Designing a helical minibinder against ComFB

The starting design was a 63-residue minibinder with two helices laid against the target, the competence protein ComFB from Cyanophyceae. All structures, and the effect of every sequence change, were inferred by computation rather than measured.

Target sequence: MSKKLLNLTLPIVLEEIENVLATYPKYPYQQAFSVSELRQDLVAYVLSRVPNKYAAVEETEPFVYQMGSSVYSSKQMLDIENCIHIGIQDILHVYHQTASRLARSLSTSHLAS

Starting binder sequence: MSEEKEKILKELMAEYEAISKIMKKGLAEYRQAGDIEGYAKLYDEYSAFQNKAQKKALSVLRS

Predicted starting complex, target first:
């Protein structure tokens, strides 16, 4: 009989990201974060800024712990949701900034040639 | 795992998901309204519900 180490925070964050994104307009927010790379950036953003919780569980019982886990207080959950809001804005801002810089760089290159 | 345990666990999971959906919707509504006290009270109920459901499922698995 052996145990597995589970990160209890990851499924909570993934679910909360879905819930928070559902309150945003489909364009540009939901569409932007349907792109796997941007979605993973948001997940990493949040996981890096919230306390992570772990459990060592029996190998035959891991789905039960994913079923329900009360690892955060209501205040902590509100903080996680706020972190998601900030992450959405920060990542989308950087993405838009990068696209704008690239477009201007290509236009300037054509003029200078 | 026995066929009886699988059936009981499937029923517990279905009930959990249905109730969880209702409670999560309520939490979202309190958050949108800025009702921090209502959110905290419902979250405590949701947390107790989650813990009770987990204990039930573990009891079935271990019986």
């Amino acid at each position: 009989m052996s145990k597995k180490l589970l990160n209890l925070t990851l499924p909570i964050v993934l679910e909360e990201i879905e819930n928070v994104l559902a309150t945003y307009p489909k364009y540009p927010y939901q569409q932007a974060f349907s792109v796997s790379e941007l979605r993973q950036d948001l997940v990493a953003y949040v996981l890096s800024r919230v306390p992570n919780k772990y459990a060592a569980v029996e190998e035959t019982e891991p789905f039960v712990y994913q079923m329900g886990s009360s690892v955060y207080s209501s205040k902590q959950m509100l903080d996680i949701e706020n972190c998601i809001h900030i992450g959405i804005q920060d990542i989308l801002h950087v993405y838009h900034q990068t696209a704008s810089r690239l477009a201007r760089s290509l236009s300037t290159s054509h003029l200078a040639s | 795992m026995s066929e009886e345990k699988e059936k009981i666990l499937k029923e517990l999971m279905a009930e959990y998901e249905a109730i969880s959906k209702i409670m999560k919707k309520g939490l979202a509504e309190y958050r949108q309204a800025g009702d921090i006290e209502g959110y905290a009270k419902l979250y405590d109920e949701y947390s107790a519900f989650q813990n009770k459901a987990q204990k039930k499922a573990l009891s079935v698995l271990r019986s």

On the binder's first helix, Leu9 rested against target Phe63, and Met13 and Tyr16 against target Met67, with Tyr16 also hydrogen-bonding to the Met67 backbone. Binder Lys24 and Arg31 formed salt bridges with target Glu15 and Glu81, respectively.

On the second helix, binder Tyr39 lay against target Leu78, while binder Tyr43 covered target Ser73, Ser74 and Met77. Binder Tyr43, Ser47 and Gln54 made hydrogen bonds to the target loop running from Gly68 to Tyr72. Binder Gln54, Ala57, Leu58 and Leu61 gathered around target Val64, and binder Arg62 paired with target Glu61. All replacements below were made in the binder.

1. Introducing L9V+R31A+L61N sharply lowered predicted affinity for the target. Binder Leu9 and Leu61 had both contacted target Phe63, with Leu61 also reaching Glu61 and Val64, and binder Arg31 had paired with target Glu81. The variant could not be placed reliably, so its contacts were unknown. Losing a positive charge and nonpolar surface probably hurt, but the replacements could not be judged separately. The starting design was kept.

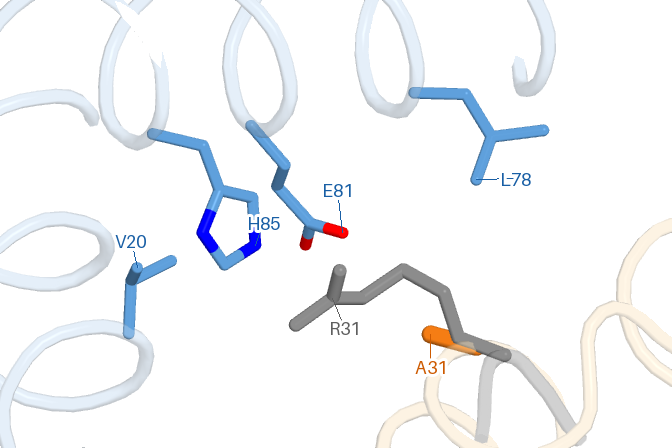
R31A near target Val20, Leu78, Glu81 and His85, with the variant laid onto the earlier pose (old side chain gray, new one orange, target residues blue). Only one of the repeated predictions is pictured each time, with dashes for its possible hydrogen bonds; a bond that most other predictions lack is treated as absent in the text.

2. With K24H+Q50R+Q54R in place, the target was predicted to be engaged less well than by the best design so far, and the binder's position was uncertain. Binder Lys24 had paired with target Glu15, a role that a shorter, mostly neutral histidine would fill poorly. Binder Gln54 had lain against target Val64 and Tyr65 and hydrogen-bonded to the Gly68 backbone, while binder Gln50 only grazed the loop. Two long, charged arginines may also have fitted badly beside this uncharged stretch.

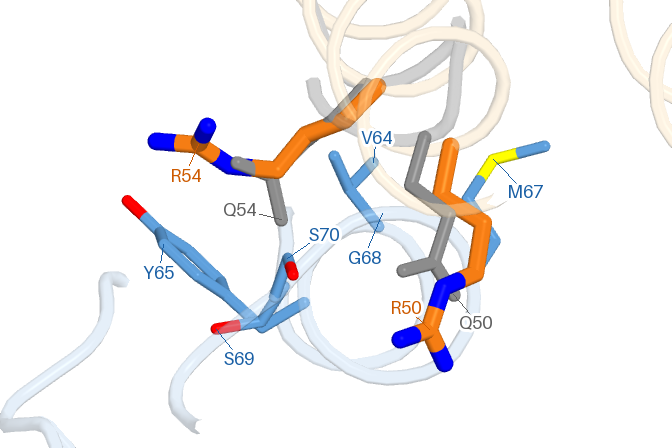
Q54R and Q50R beside target Val64, Tyr65 and Met67 through Ser70.

3. Compared with the best design so far, the Y16F+K24H+R62F variant ranked lower for predicted binding. It lacked the hydroxyl of binder Tyr16, which had bonded to the target Met67 backbone, and the charges of binder Lys24 and Arg62, which had paired with target Glu15 and Glu61. No dependable placement emerged, and any of these losses could have contributed.

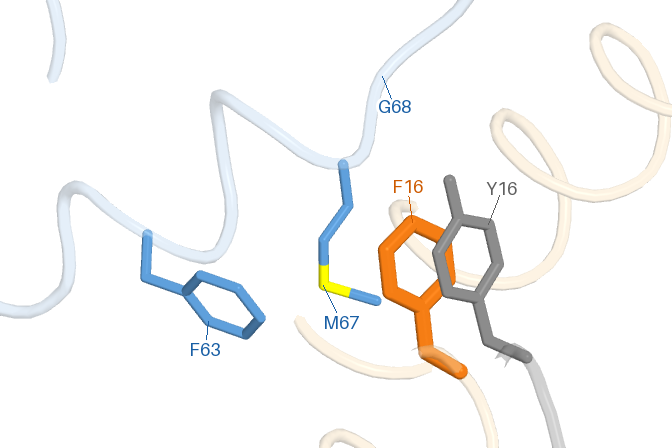
Y16F beside target Phe63, Met67 and Gly68.

4. Introducing S47A raised predicted affinity. Binder Ser47, in the second helix, had hydrogen-bonded to target Ser70, whereas alanine only brushed it, so the contacts did not explain the gain. Alanine favors helix formation and has no hydroxyl to strip of water, which may have outweighed the lost bond. S47A was carried forward.

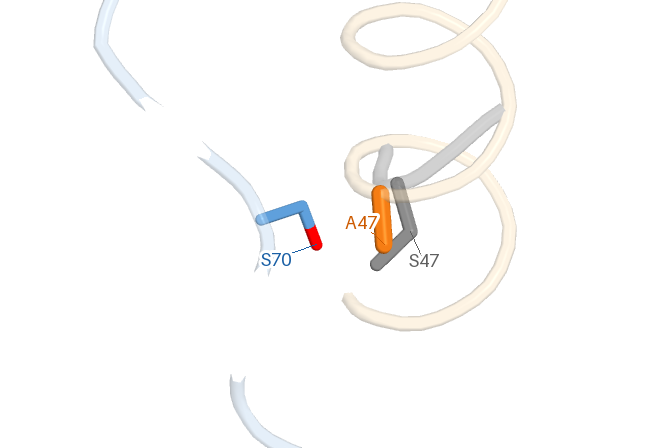
S47A next to target Ser70.

5. With Y39W added, the target was predicted to be engaged better than by the best design so far. In that design, binder Tyr39 had contacted target Leu78 and hydrogen-bonded to Glu81. Tryptophan gave up the bond but spread across target Ser74, Met77 and Leu78, and nearby binder Ile36 now met Leu78 too. The larger ring probably covered this mostly nonpolar helix face more fully. The best design so far now held S47A+Y39W.

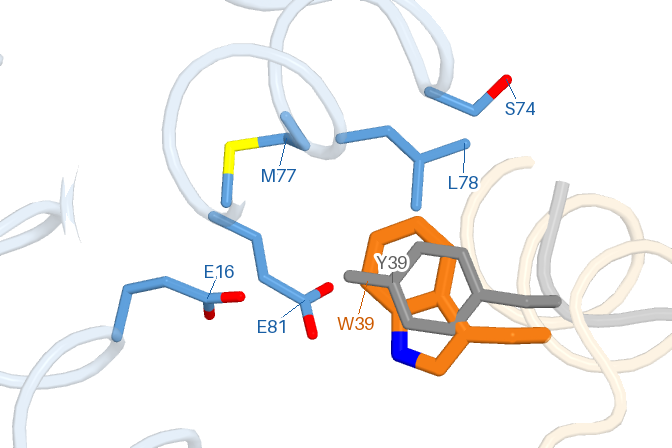
Y39W among target Glu16, Ser74, Met77, Leu78 and Glu81.

6. Against the best design so far, Y16F+R31K+Q32L ranked lower for predicted binding. Binder Arg31 had been bridging target Glu16 and Glu81 while lying along Asn19 and Thr23, but lysine kept only the Glu81 salt bridge. Binder Phe16 stayed against target Met67 without the backbone hydrogen bond, and binder Leu32 lost glutamine's faint contact with target Thr23.

Elsewhere, binder Trp39 left target Met77, binder Gln54 moved its hydrogen bond from the backbone of target Gly68 to that of Val64, and binder Asp44 gained one to the target Ser74 backbone. The reduced contact at position 31 was a plausible cause, though this design did not isolate it.

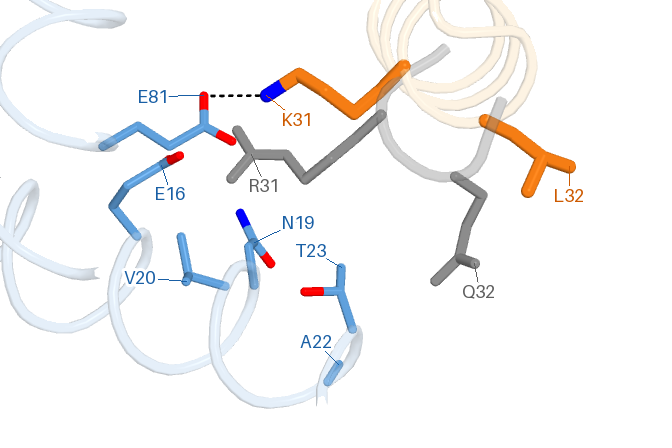
R31K and Q32L near target Glu16, Asn19, Val20, Ala22, Thr23 and Glu81.

7. Introducing I36M+D44S+A53N greatly reduced predicted affinity. Binder Ile36 had rested against target Leu78, while binder Asp44 and Ala53 had only skimmed target Ser74 and Met67. These modest contacts did not account for so large a drop, and the variant had no trustworthy placement to inspect. Serine and asparagine are relatively poor helix formers, so the second helix may have been destabilized.

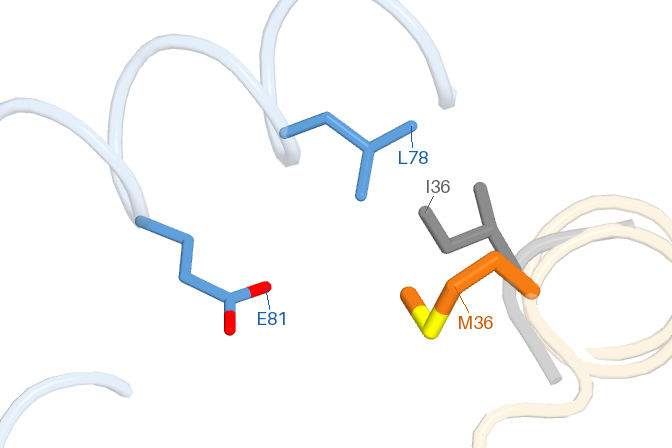
I36M near target Leu78 and Glu81, with the variant laid onto the earlier pose.

8. With R62K, the target was predicted to be engaged about as well as by the best design so far. Binder Arg62, at the end of the second helix, had formed a salt bridge with target Glu61, while lysine found no lasting partner. That bridge apparently added little, as is common for charge pairs exposed to water. Arg62 was retained.

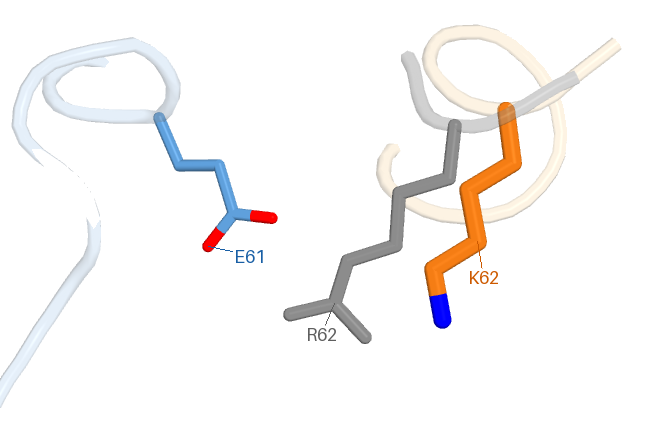
R62K near target Glu61.

9. The L12H+I36K+Q50M variant ranked higher for predicted binding than the best design so far. Binder Gln50 had been hydrogen-bonding to the target Met67 backbone, and methionine instead lay along target Gly68, Ser69 and Ser70. Binder His12 made light contact with target Met67, where leucine had made no stable contact, and binder Lys36 gave up isoleucine's contact with target Leu78.

Binder Arg31 also reached target Val20, while binder Tyr43 lost its contact with target Ser73 and its bond to the Tyr72 backbone. A flexible methionine may suit a loop of small residues, but the gain could be credited only to the set. All three replacements joined S47A+Y39W in the best design so far.

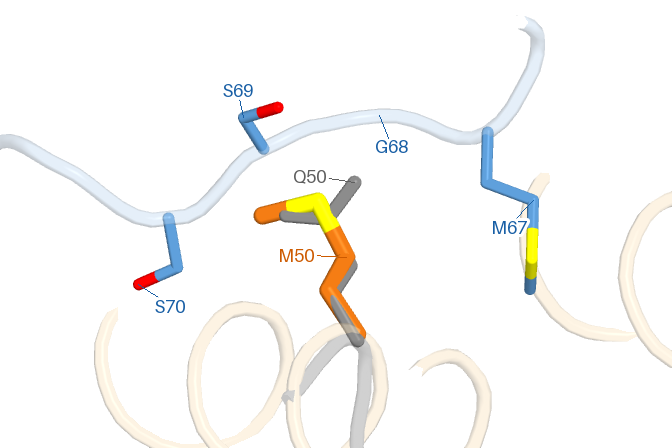
Q50M beside target Met67, Gly68, Ser69 and Ser70.

10. Introducing A53S left predicted affinity about the same. Alanine and serine at this second-helix position both only grazed target Met67, so the added hydroxyl seemed neither useful nor obstructive. The replacement was not kept.

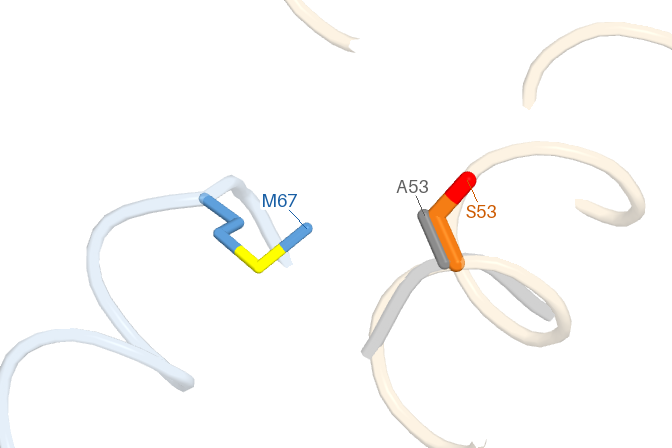
A53S next to target Met67.

11. With R31K alone, the target was predicted to be engaged far less well than by the best design so far. Binder Arg31 had formed salt bridges with target Glu16 and Glu81 and pressed against Val20, Thr23 and Glu81. Lysine kept both bridges here but lost Val20 and Thr23, so positive charge was evidently not enough. Arginine's longer reach and flat guanidinium group probably let it fill the space between these target helices while pairing with the acids. This also supported R31K as a contributor to the decline in design 6.

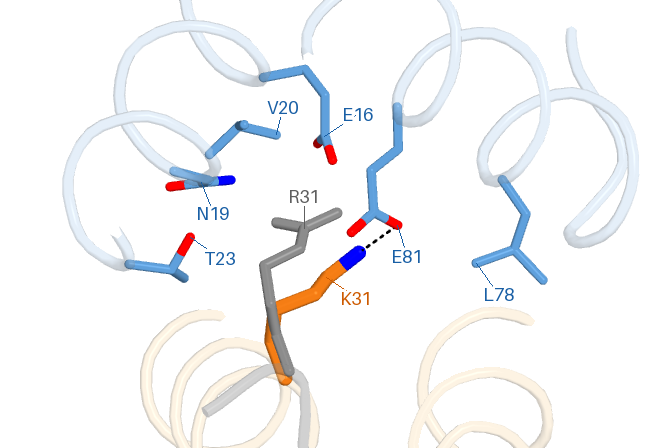
R31K among target Glu16, Asn19, Val20, Thr23, Leu78 and Glu81.

12. Compared with the best design so far, M13K ranked about equally for predicted binding. Binder Met13 had rested against target Met67, whereas lysine only brushed Gln66 and Met67. Binder His12 settled more closely against Met67, perhaps compensating, and binder Arg31 added contact with target Asn19. Met13 was retained.

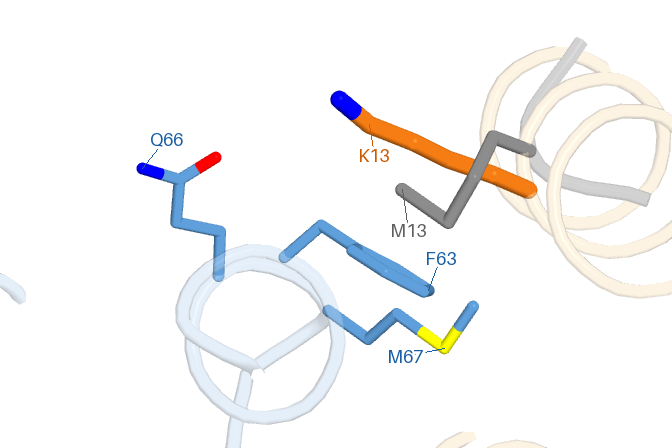
M13K near target Phe63, Gln66 and Met67.

13. Introducing Q32R kept predicted affinity roughly level. Binder Gln32 had only glanced off target Thr23, and arginine made no persistent contact, although binder Ala57 now met target Met67. Unlike its neighbor Arg31, position 32 seemed to lie at the margin of the site. The replacement was not adopted.

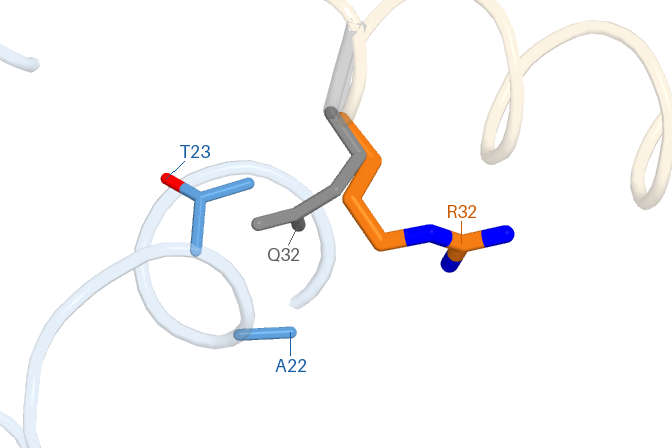
Q32R near target Ala22 and Thr23.

14. With M13K+A53S+K55R, the target was predicted to be engaged about as well as by the best design so far. Binder Lys13 had a looser contact with target Met67 than methionine had, and binder Ser53 skimmed it as alanine had. Binder position 55 had no regular target contact as either lysine or arginine. The result agreed with the separate tests of M13K and A53S, and none of the replacements was carried forward.

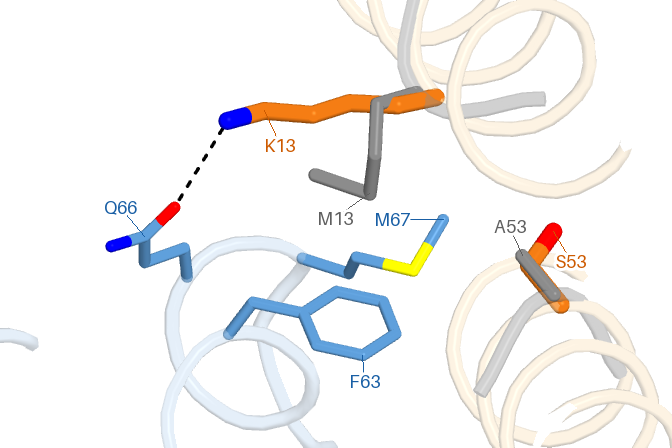
M13K and A53S near target Phe63, Gln66 and Met67.

15. The S2T variant ranked level with the best design so far for predicted binding. Position 2 lay in the loop at the binder's amino terminus, where neither side chain engaged the target, so little effect was to be expected. Ser2 stayed.

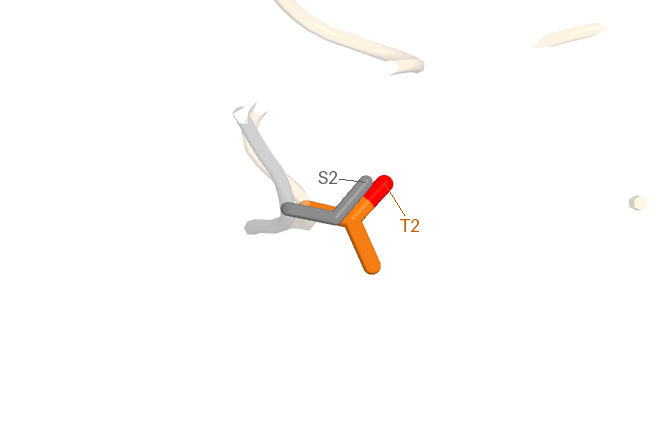
S2T, with no target residue close enough to be drawn.

16. Introducing K24I sharply lowered predicted affinity, and the binder could no longer be positioned with certainty. Binder Lys24 had formed a salt bridge with target Glu15, which a short, branched, uncharged side chain cannot do. This single replacement suggested that the pair helped anchor the first helix, consistent with the declines in both designs containing K24H. Lys24 was kept.

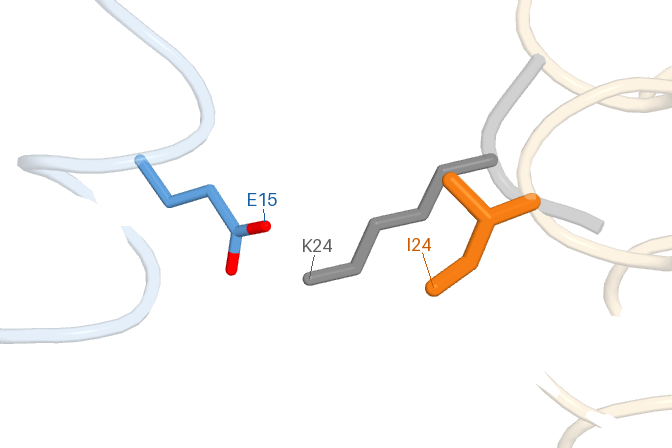
K24I near target Glu15.

17. With L9S+R31A+L58V, the target was predicted to be engaged far less well than by the best design so far, and no reliable arrangement was found. Binder Leu9 by then had no stable target contact, while binder Leu58 lay against target Glu61 and Val64. Alanine at binder position 31 could supply neither arginine's salt bridges nor its broad contact. Given design 11, that loss was a likely cause, though the other replacements may have contributed.

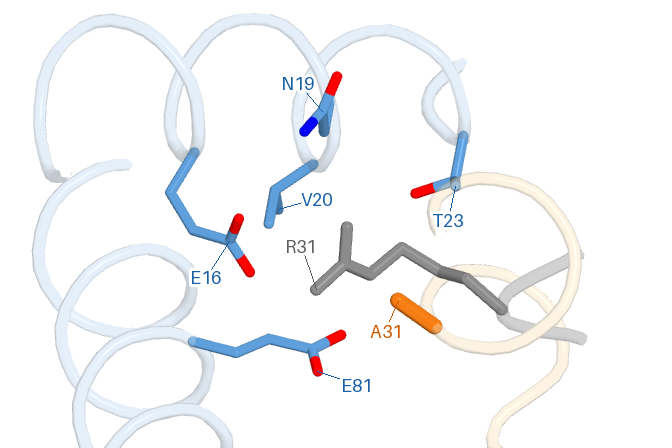
R31A near target Glu16, Asn19, Val20, Thr23 and Glu81, with the variant laid onto the earlier pose.

The best design overall was design 9, carrying L12H+I36K+Y39W+S47A+Q50M. It ranked far above the starting design for predicted binding, and its interface was modelled with confidence.

Final binder sequence: MSEEKEKILKEHMAEYEAISKIMKKGLAEYRQAGDKEGWAKLYDEYAAFMNKAQKKALSVLRS

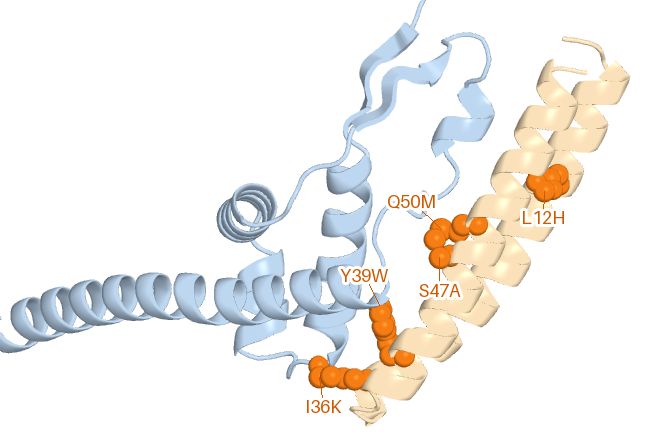
The final complex, with the target pale blue, the binder pale orange and side chains that differ from the start shown as orange spheres.

The predictions favored two positively charged anchors on the binder's first helix: Lys24 facing target Glu15, and Arg31 bridging target Glu16 and Glu81 while lying against Val20 and Thr23. On the second helix they favored a large aromatic, Trp39, over target Met77 and Leu78, and a small alanine at position 47 near target Ser70. Binder Met50 along target Gly68 to Ser70 was favored only as part of a set with His12 and Lys36.

The modelled interface also relied on contacts never tested singly: binder Tyr16 against target Met67, binder Tyr43 and Asp44 around target Ser74, and binder Gln54, Ala57, Leu58 and Leu61 around target Glu61 and Val64. Binder positions 2, 13, 32, 53, 55 and 62 each tolerated a replacement with little predicted effect.

The changes the predictions most clearly discouraged were removing the charge at position 24 and replacing Arg31, even with lysine. They gave less reason to preserve every polar contact, since each improvement gave up a hydrogen bond and the Arg62 salt bridge could be lost at little predicted cost.